# Fitting an antibody to a helical face of cytidine deaminase

How does an antibody grip a helix that mixes acids and hydroxyls with greasy methionines? Polar groups need partners to replace the water they lose, while their hydrophobic neighbours need close cover. That was the problem posed by this site on a cytidine deaminase from Negativicutes.

The target: MLNEDVLDTLVMTAMSSMRNAYTEHDALAVGACLLASDGTLYSGCTIDNGSGPLIMTAEMVAIAKAVSDGKRDFDAIAVVADTDKPFIPSGLSCQLLSEFHVPELIMANTKGDVESVQLDDLLPYARRREELLSSGPSFLFMEEED

The starting antibody Fv: VH: QVQLQESGPGLVKPSETLSLTCTVSGFSVSNANLHWVRQAPGKGLEWLGVINSFEIIHYNTPFTSRLTISVDTSKNQFSLKLSSVTAADTAVYYCARLQLYAIDHWGQGTLVTVSS VL: EIVLTQSPDFQSVTPKEKVTITCRASQSVGSTLHWYQQKPDQSPKLLIKHASTLLSGIPSRFSGSGSGTDFTLTINSLEAEDAATYYCQQLDVDTVTFGQGTKLEIK

The two are predicted to dock like this:
């Protein structure tokens, strides 16, 4: 668990990034701040698009910047939006964070409400390889199961 | 309990360097968001700069060339140096801690007078 | 850079009256706007955080409202001890900005 002042810095950085969001197609403005294990911060914001598949979330932008800079180990990510309750990322975003093993998700709004969770708590029983193999058609892997 | 206390010379000659120390108790200066704010006599609050929980420093634009903020974790202190002072730098100087957007704790302040 | 403009600069008020102080931001700050009270010869004291959340120990006659760019601090039934200068404040990760202050005096 991060100390309270570190958490505050991540949230404030995400808030600053949120103000840069591109929302010309009515997407919610979201800011993000990703903490790499070496202490480097990567901010991101919503980049809206008229074509839904081209929309980039704040957390996607933050991860893309960090990975392009060669980072692979992360301690936490903060996400902020102007919402009544702390902003909750989509399942797609949570799957992205799980792919890079980001362990702590800090969710906040612009009203001072902050909730920090371990990502596994938000996505209990996150999709496991064995669950995909046991529940899905074999065509996913083109091989027979054990 | 959280406390912040400014200390340093109350009188500084023009063109010299103003140097202040904030001694902190109730929390560690490591990983804290620590600010300097000043107030000229009869005037409003003026933010000078911050050292945040990652030891990243931001200065208010007019002070970028003259201001240095640093920490000493072994003494649980953080410091301000303002070079090339003039009478316009006469003010009460406050150290402060910020949590989640707001400054929740202020030192009692120390008056520094710049005079020959 | 975000500029905070308070109104009025100065107000002389009668005890028991309602007082309203405004703070306008040059661009939206959501609800991240805070209010401080500074009595003569004292450090500032945080009264209200996040536009409307009253800190523990602050009398209920104080309230805050607003979001975006327009914010209000209200004192219902002013007391003599409320004579002070009031400041609004916002934070970007890079900068803290204060309003210029509103001085309240008792008639």
């Amino acid at each position: 668990m991060l100390n309270e002042d570190v958490l505050d810095t991540l949230v404030m950085t995400a808030m600053s990034s949120m103000r840069n969001a591109y929302t010309e197609h009515d997407a919610l403005a979201v800011g993000a701040c990703l903490l790499a294990s070496d202490g480097t911060l990567y901010s991101g914001c919503t980049i809206d698009n008229g074509s839904g598949p081209l929309i980039m979330t704040a957390e996607m932008v933050a991860i893309a910047k960090a990975v392009s800079d060669g980072k692979r180990d992360f301690d936490a990510i903060a996400v902020v939006a102007d919402t009544d309750k702390p902003f909750i990322p989509s399942g797609l975003s949570c799957q992205l964070l799980s792919e890079f093993h980001v362990p702590e998700l800090i969710m906040a709004n612009t009203k001072g409400d902050v909730e920090s969770v371990q990502l596994d708590d938000l996505l209990p029983y996150a999709r496991r390889r064995e669950e995909l193999l046991s529940s899905g058609p074999s065509f996913l892997f083109m091989e027979e199961e054990d | 309990q959280v406390q912040l206390q400014e200390s340093g010379p109350g009188l500084v000659k023009p063109s010299e360097t103003l140097s202040l120390t904030c001694t902190v108790s109730g929390f560690s200066v490591s990983n804290a968001n620590l600010h300097w704010v000043r107030q000229a006599p009869g005037k409003g609050l003026e933010w000078l700069g911050v050292i945040n929980s990652f030891e990243i420093i931001h200065y208010n634009t007019p002070f970028t060339s003259r201001l240095t903020i640093s920490v000493d974790t072994s003494k649980n202190q953080f410091s301000l140096k303002l070079s090339s002072v003039t009478a316009a730098d006469t003010a009460v100087y406050y150290c402060a801690r910020l949590q989640l957007y707001a400054i929740d704790h202020w030192g009692q302040g120390t008056l520094v007078t710049v005079s020959s | 850079e975000i500029v905070l403009t308070q109104s009025p600069d100065f107000q002389s008020v009668t005890p028991k009256e309602k007082v309203t102080i405004t703070c306008r931001a040059s661009q939206s700050v959501g609800s991240t706007l805070h209010w401080y009270q500074q009595k003569p010869d004292q450090s500032p004291k945080l009264l209200i955080k996040h536009a409307s959340t009253l800190l523990s120990g602050i009398p209920s006659r104080f309230s805050g409202s607003g979001s975006g760019t327009d914010f209000t601090l209200t004192i219902n039934s002013l007391e003599a001890e409320d004579a002070a200068t009031y400041y609004c404040q916002q934070l970007d990760v890079d900068t803290v900005t204060f309003g210029q202050g509103t001085k309240l005096e008792i008639k």

All structures and effects on binding here came from computational prediction, not laboratory measurement. Numbering is sequential along each chain. Each candidate was made from, and compared with, the best so far, called the working design.

## Candidate 1

Heavy-chain Leu100Ile came paired with light-chain Val93Gln. The leucine had touched target Asp8, Gly112 and Val114, its backbone hydrogen-bonding to Asp8; the valine had rested against target Ser16.

Predicted affinity decreased, and the starting design stayed. No reliable pose emerged to explain the loss or implicate either mutation.

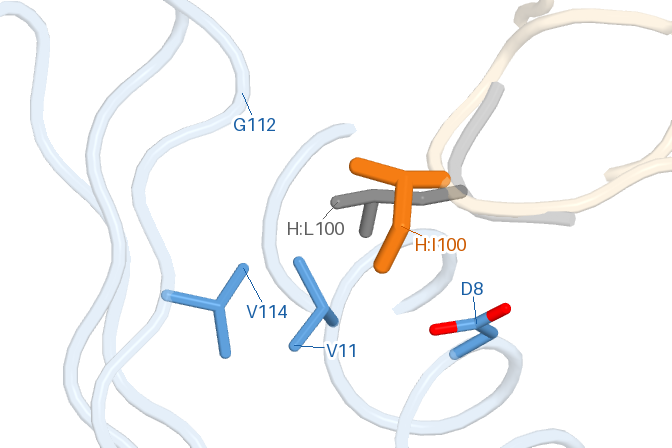
Heavy-chain Leu100Ile, old side chain gray and new orange, with target Asp8, Gly112 and Val114 in blue. Dashes in these pictures mark polar contacts in a single prediction; the discussion ignores those that don't recur across predictions.

## Candidate 2

Light-chain Thr32Tyr put a ring where a small side chain had met target Met15 and Thr110.

The result was a predicted loss. The antibody could not be placed with confidence, so crowding by the ring was only a plausible guess.

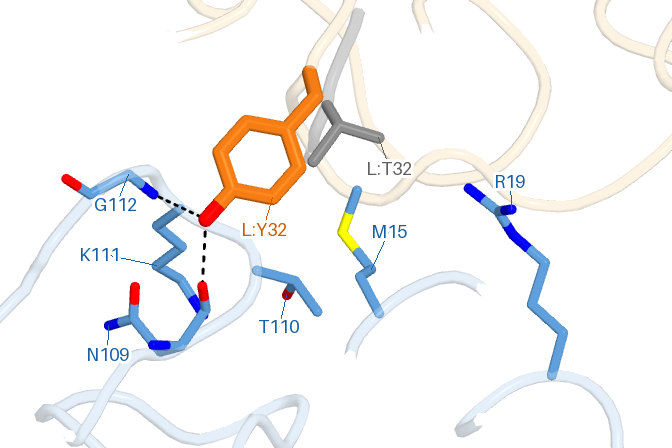
Light-chain Thr32Tyr with target Met15, Arg19 and Thr110.

## Candidate 3

Heavy-chain Leu100Ser/light-chain Val93Tyr shrank the residue beside target Asp8, Gly112 and Val114, and enlarged the one on target Ser16.

A large predicted gain made this the working design. Serine kept the backbone bond to Asp8 but gave up leucine's packing, while tyrosine covered target Thr13 and Ser16. Heavy-chain Gln99 gained a hydrogen bond to target Asp5, and heavy-chain Tyr101 reached target Asp8 and Val11. Perhaps serine let the loop settle closer, though neither mutation was tested alone.

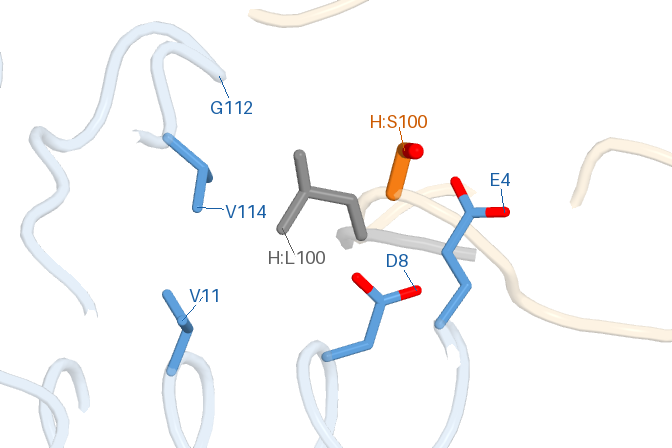
Heavy-chain Leu100Ser with target Glu4, Asp8 and Val11.

## Candidate 4

Next came heavy-chain Asn33Trp/light-chain Leu91Met. The asparagine had hydrogen-bonded to target Thr9 and the Asp5 backbone; the leucine had touched target Met12 and made a backbone hydrogen bond to Arg19.

Predicted affinity decreased. In a shifted pose, tryptophan lay against target Met12 and Thr13, and methionine against Met12 and Met15. Heavy-chain Ser53 lost its hold on target Asp5 and Val6. New hydrogen bonds elsewhere apparently could not repay the disrupted polar network.

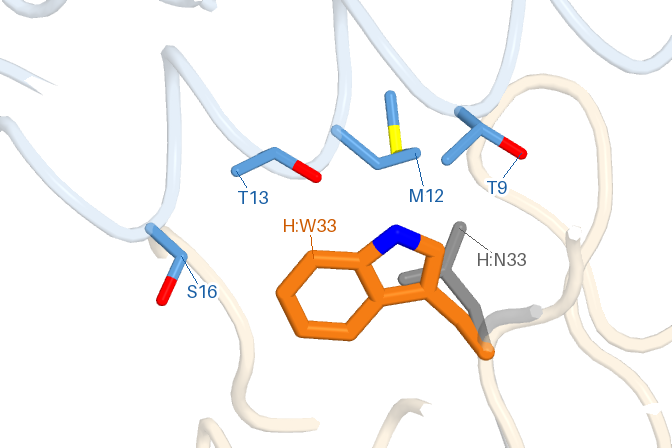
Heavy-chain Asn33Trp with target Thr9, Met12 and Thr13, the old binder overlaid on the new pose.

## Candidate 5

Heavy-chain Asn33Glu/light-chain Ser31Thr replaced that same asparagine, along with a serine that had touched target Lys111 and made a backbone hydrogen bond to Thr110.

The predicted loss was large, and the pose uncertain. Glutamate may have been repelled by target Asp5 and Asp8, and it lacks asparagine's side-chain donor, but threonine's share remained unknown.

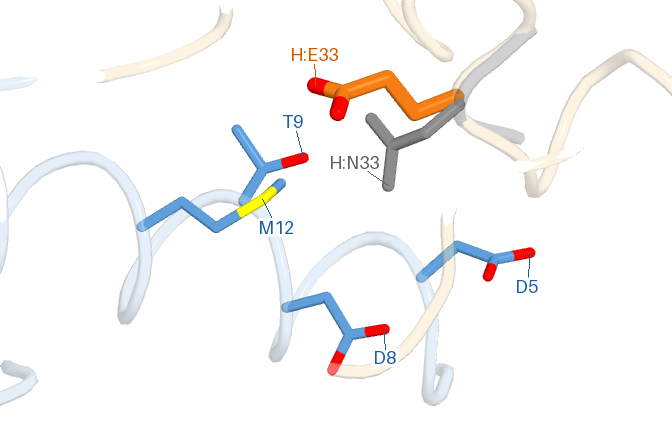
Heavy-chain Asn33Glu overlaid on the earlier pose, with target Asp5, Asp8 and Thr9.

## Candidate 6

In heavy-chain Asn31Lys/light-chain Gly30Thr, the outgoing asparagine had leaned on target Val6, and the glycine had only grazed target Asp82 and Thr110.

Predicted affinity hardly moved, so the working design stood. Lysine still met Val6, and threonine settled against Thr110. Losses elsewhere, including heavy-chain Gln99's bond to target Asp5, may have offset the added packing.

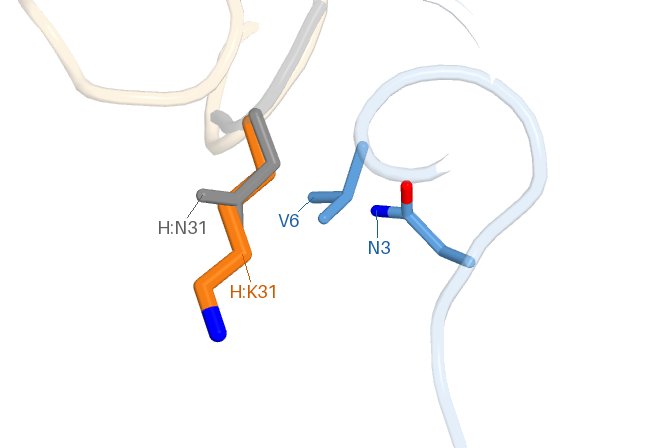
Heavy-chain Asn31Lys with target Asn3 and Val6.

## Candidate 7

Light-chain Ser31Arg/Gln90Arg introduced two positive charges. The serine had contacted target Thr110 and Lys111, while the glutamine had scarcely reached target Arg19.

Predicted affinity decreased sharply. No dependable pose was found, although long cations near Lys111 and Arg19 could have brought both repulsion and crowding.

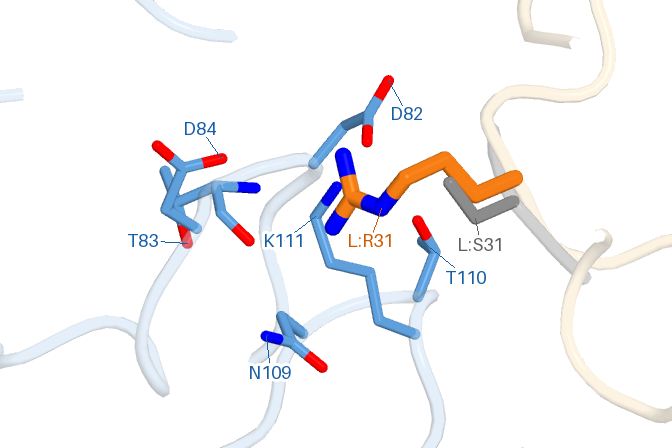
Light-chain Ser31Arg overlaid on the earlier pose, with target Asp82, Thr110 and Lys111.

## Candidate 8

Light-chain Asp92Glu/Tyr93Phe lengthened an acid and removed a hydroxyl. The aspartate had formed a salt bridge with target Arg19 and a hydrogen bond to Ser16; the tyrosine had covered target Thr13 and Ser16.

Together they gave a predicted loss. Glutamate merely brushed Arg19, and phenylalanine kept only Thr13. The extra methylene may have misplaced the carboxylate: conserving charge need not conserve geometry.

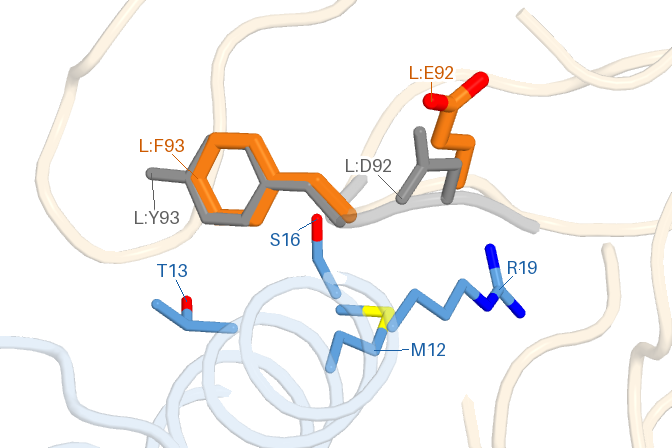
Light-chain Asp92Glu/Tyr93Phe with target Thr13, Ser16 and Arg19.

## Candidate 9

Heavy-chain Ser53Ile/light-chain Leu91Val followed. The serine had nestled against target Asp5 and Val6, hydrogen-bonding to Thr9 and the Asp5 backbone. The leucine had contacted target Met12 and Arg19.

This brought a large predicted loss and no trustworthy pose. Isoleucine's bulk and lack of a hydroxyl offered a likely cause, though the pair could not be separated here.

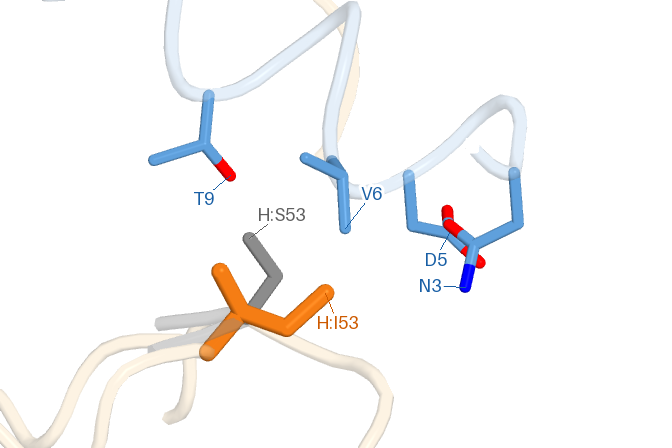
Heavy-chain Ser53Ile with target Asp5, Val6 and Thr9.

## Candidate 10

Heavy-chain Leu98His, on its own, changed a residue that had rested on target Met12.

Predicted affinity decreased steeply. Histidine left Met12 and only skimmed target Asp5 and Asp8, while both antibody chains lost contacts elsewhere. A flat, polar ring seemed a poor substitute for an aliphatic partner to methionine.

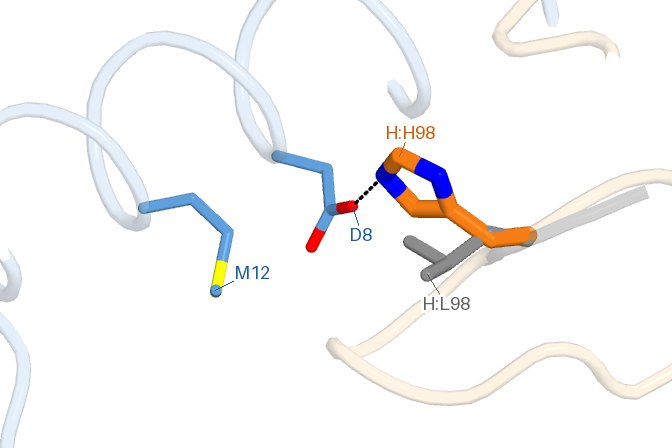
Heavy-chain Leu98His with target Asp8 and Met12.

## Candidate 11

Heavy-chain Tyr101Leu, also alone, removed a ring that had spanned target Asp8, Val11, Met12 and Met15.

Predicted affinity increased greatly, and the mutation joined the working design. Leucine held Val11, Met12 and Met15, while target Ser16 traded its hydrogen bond with light-chain Asp92 for one with the backbone of light-chain Tyr93. The compact side chain probably fitted this hydrophobic patch better.

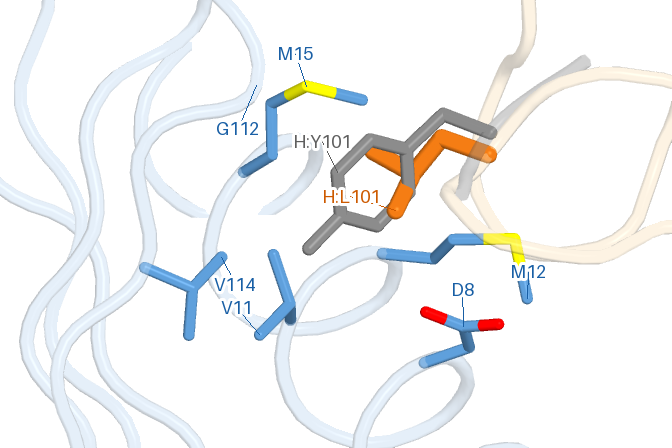
Heavy-chain Tyr101Leu with target Val11, Met12 and Met15.

## Candidate 12

Light-chain Gly30Tyr/Tyr93Val added one ring and removed another. The glycine had barely reached target Asp82 and Thr110; the tyrosine had lain over target Thr13 and Ser16, its backbone bonded to the latter.

With a predicted gain, this became the working design. The new tyrosine spread across target Met15, Met18, Asp82 and Thr110, and the restored valine met Met12, Thr13 and Ser16. Heavy-chain Leu101 exchanged target Met15 for Gly112. Filling the space beside glycine plausibly helped, but the gain belonged to the pair.

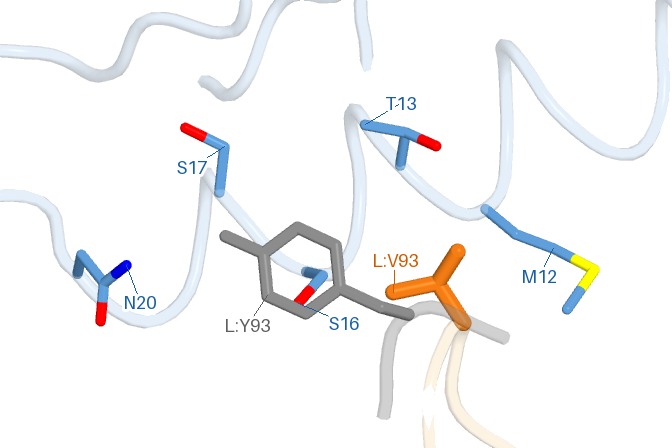
Light-chain Tyr93Val with target Met12, Thr13 and Ser16.

## Candidate 13

Heavy-chain Asn31Gln/light-chain Leu91Val altered an asparagine that by now only grazed target Asn3, Asp5 and Val6, and a leucine on target Met12.

Predicted affinity was essentially unchanged, and neither mutation was kept. Glutamine reached Val6 as valine nearly let go of Met12, perhaps an even trade. Valine's tolerance here suggested that isoleucine had been the larger problem in candidate 9.

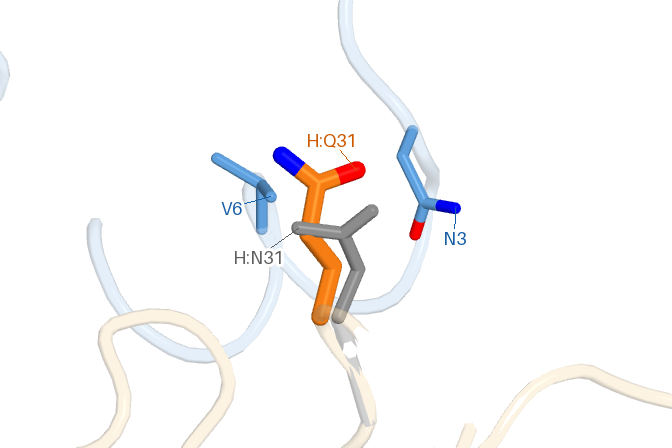
Heavy-chain Asn31Gln with target Asn3 and Val6.

## Candidate 14

Light-chain Asp92Asn/Val93Leu neutralized the salt-bridge partner of target Arg19 and enlarged the residue on target Met12, Thr13 and Ser16.

The working design stayed, since predicted affinity remained about level. Asparagine hydrogen-bonded to Arg19, and leucine kept valine's contacts. Set beside candidate 8, this hinted that length mattered more than charge at light-chain position 92.

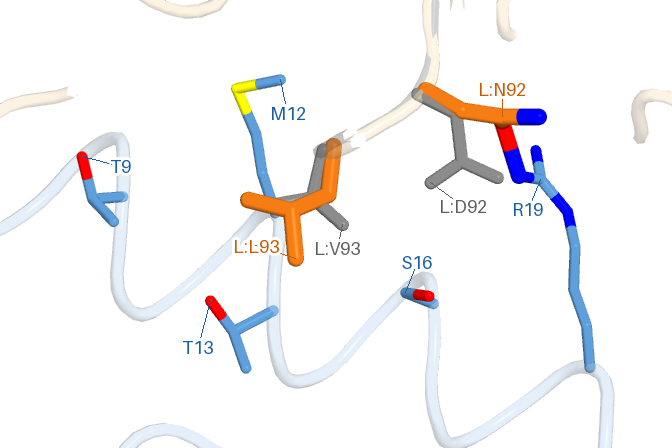
Light-chain Asp92Asn/Val93Leu with target Met12, Ser16 and Arg19.

## What this target wants

Candidate 12 was best overall, a large predicted gain over the start. It carried heavy-chain Leu100Ser/Tyr101Leu and light-chain Gly30Tyr, and its interface was confidently modelled.

Its sequence: VH: QVQLQESGPGLVKPSETLSLTCTVSGFSVSNANLHWVRQAPGKGLEWLGVINSFEIIHYNTPFTSRLTISVDTSKNQFSLKLSSVTAADTAVYYCARLQSLAIDHWGQGTLVTVSS VL: EIVLTQSPDFQSVTPKEKVTITCRASQSVYSTLHWYQQKPDQSPKLLIKHASTLLSGIPSRFSGSGSGTDFTLTINSLEAEDAATYYCQQLDVDTVTFGQGTKLEIK

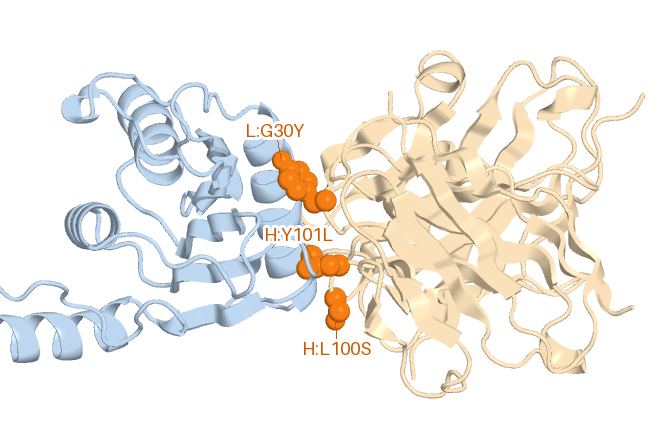
The final complex, target pale blue and binder pale orange, with side chains that differ from the start as orange spheres.

The predictions favored small, neutral hydrogen-bonding residues, heavy-chain Asn33 and Ser53, against target Asp5 and Thr9. Nearby, heavy-chain Phe54 covered a hydrophobic patch including target Leu10, Leu35 and Leu41, and heavy-chain Arg97 formed a salt bridge with target Asp5; neither was varied.

Around target Met12, they favored leucines at heavy-chain positions 98 and 101, with a small serine at 100 bonding to target Glu4 and Asp8. On the light chain, they favored an aromatic residue at 30, small residues at 31 and 32, and a short polar partner for target Arg19 at 92. Light-chain 93 and heavy-chain 31 accepted more than one side chain.

The predictions argued against histidine at heavy-chain 98 and tyrosine at light-chain 32. With less certainty, because the mutations came paired, they also discouraged bulk at heavy-chain 33 or 53, a longer acid at light-chain 92, and new charges facing like charges on the target.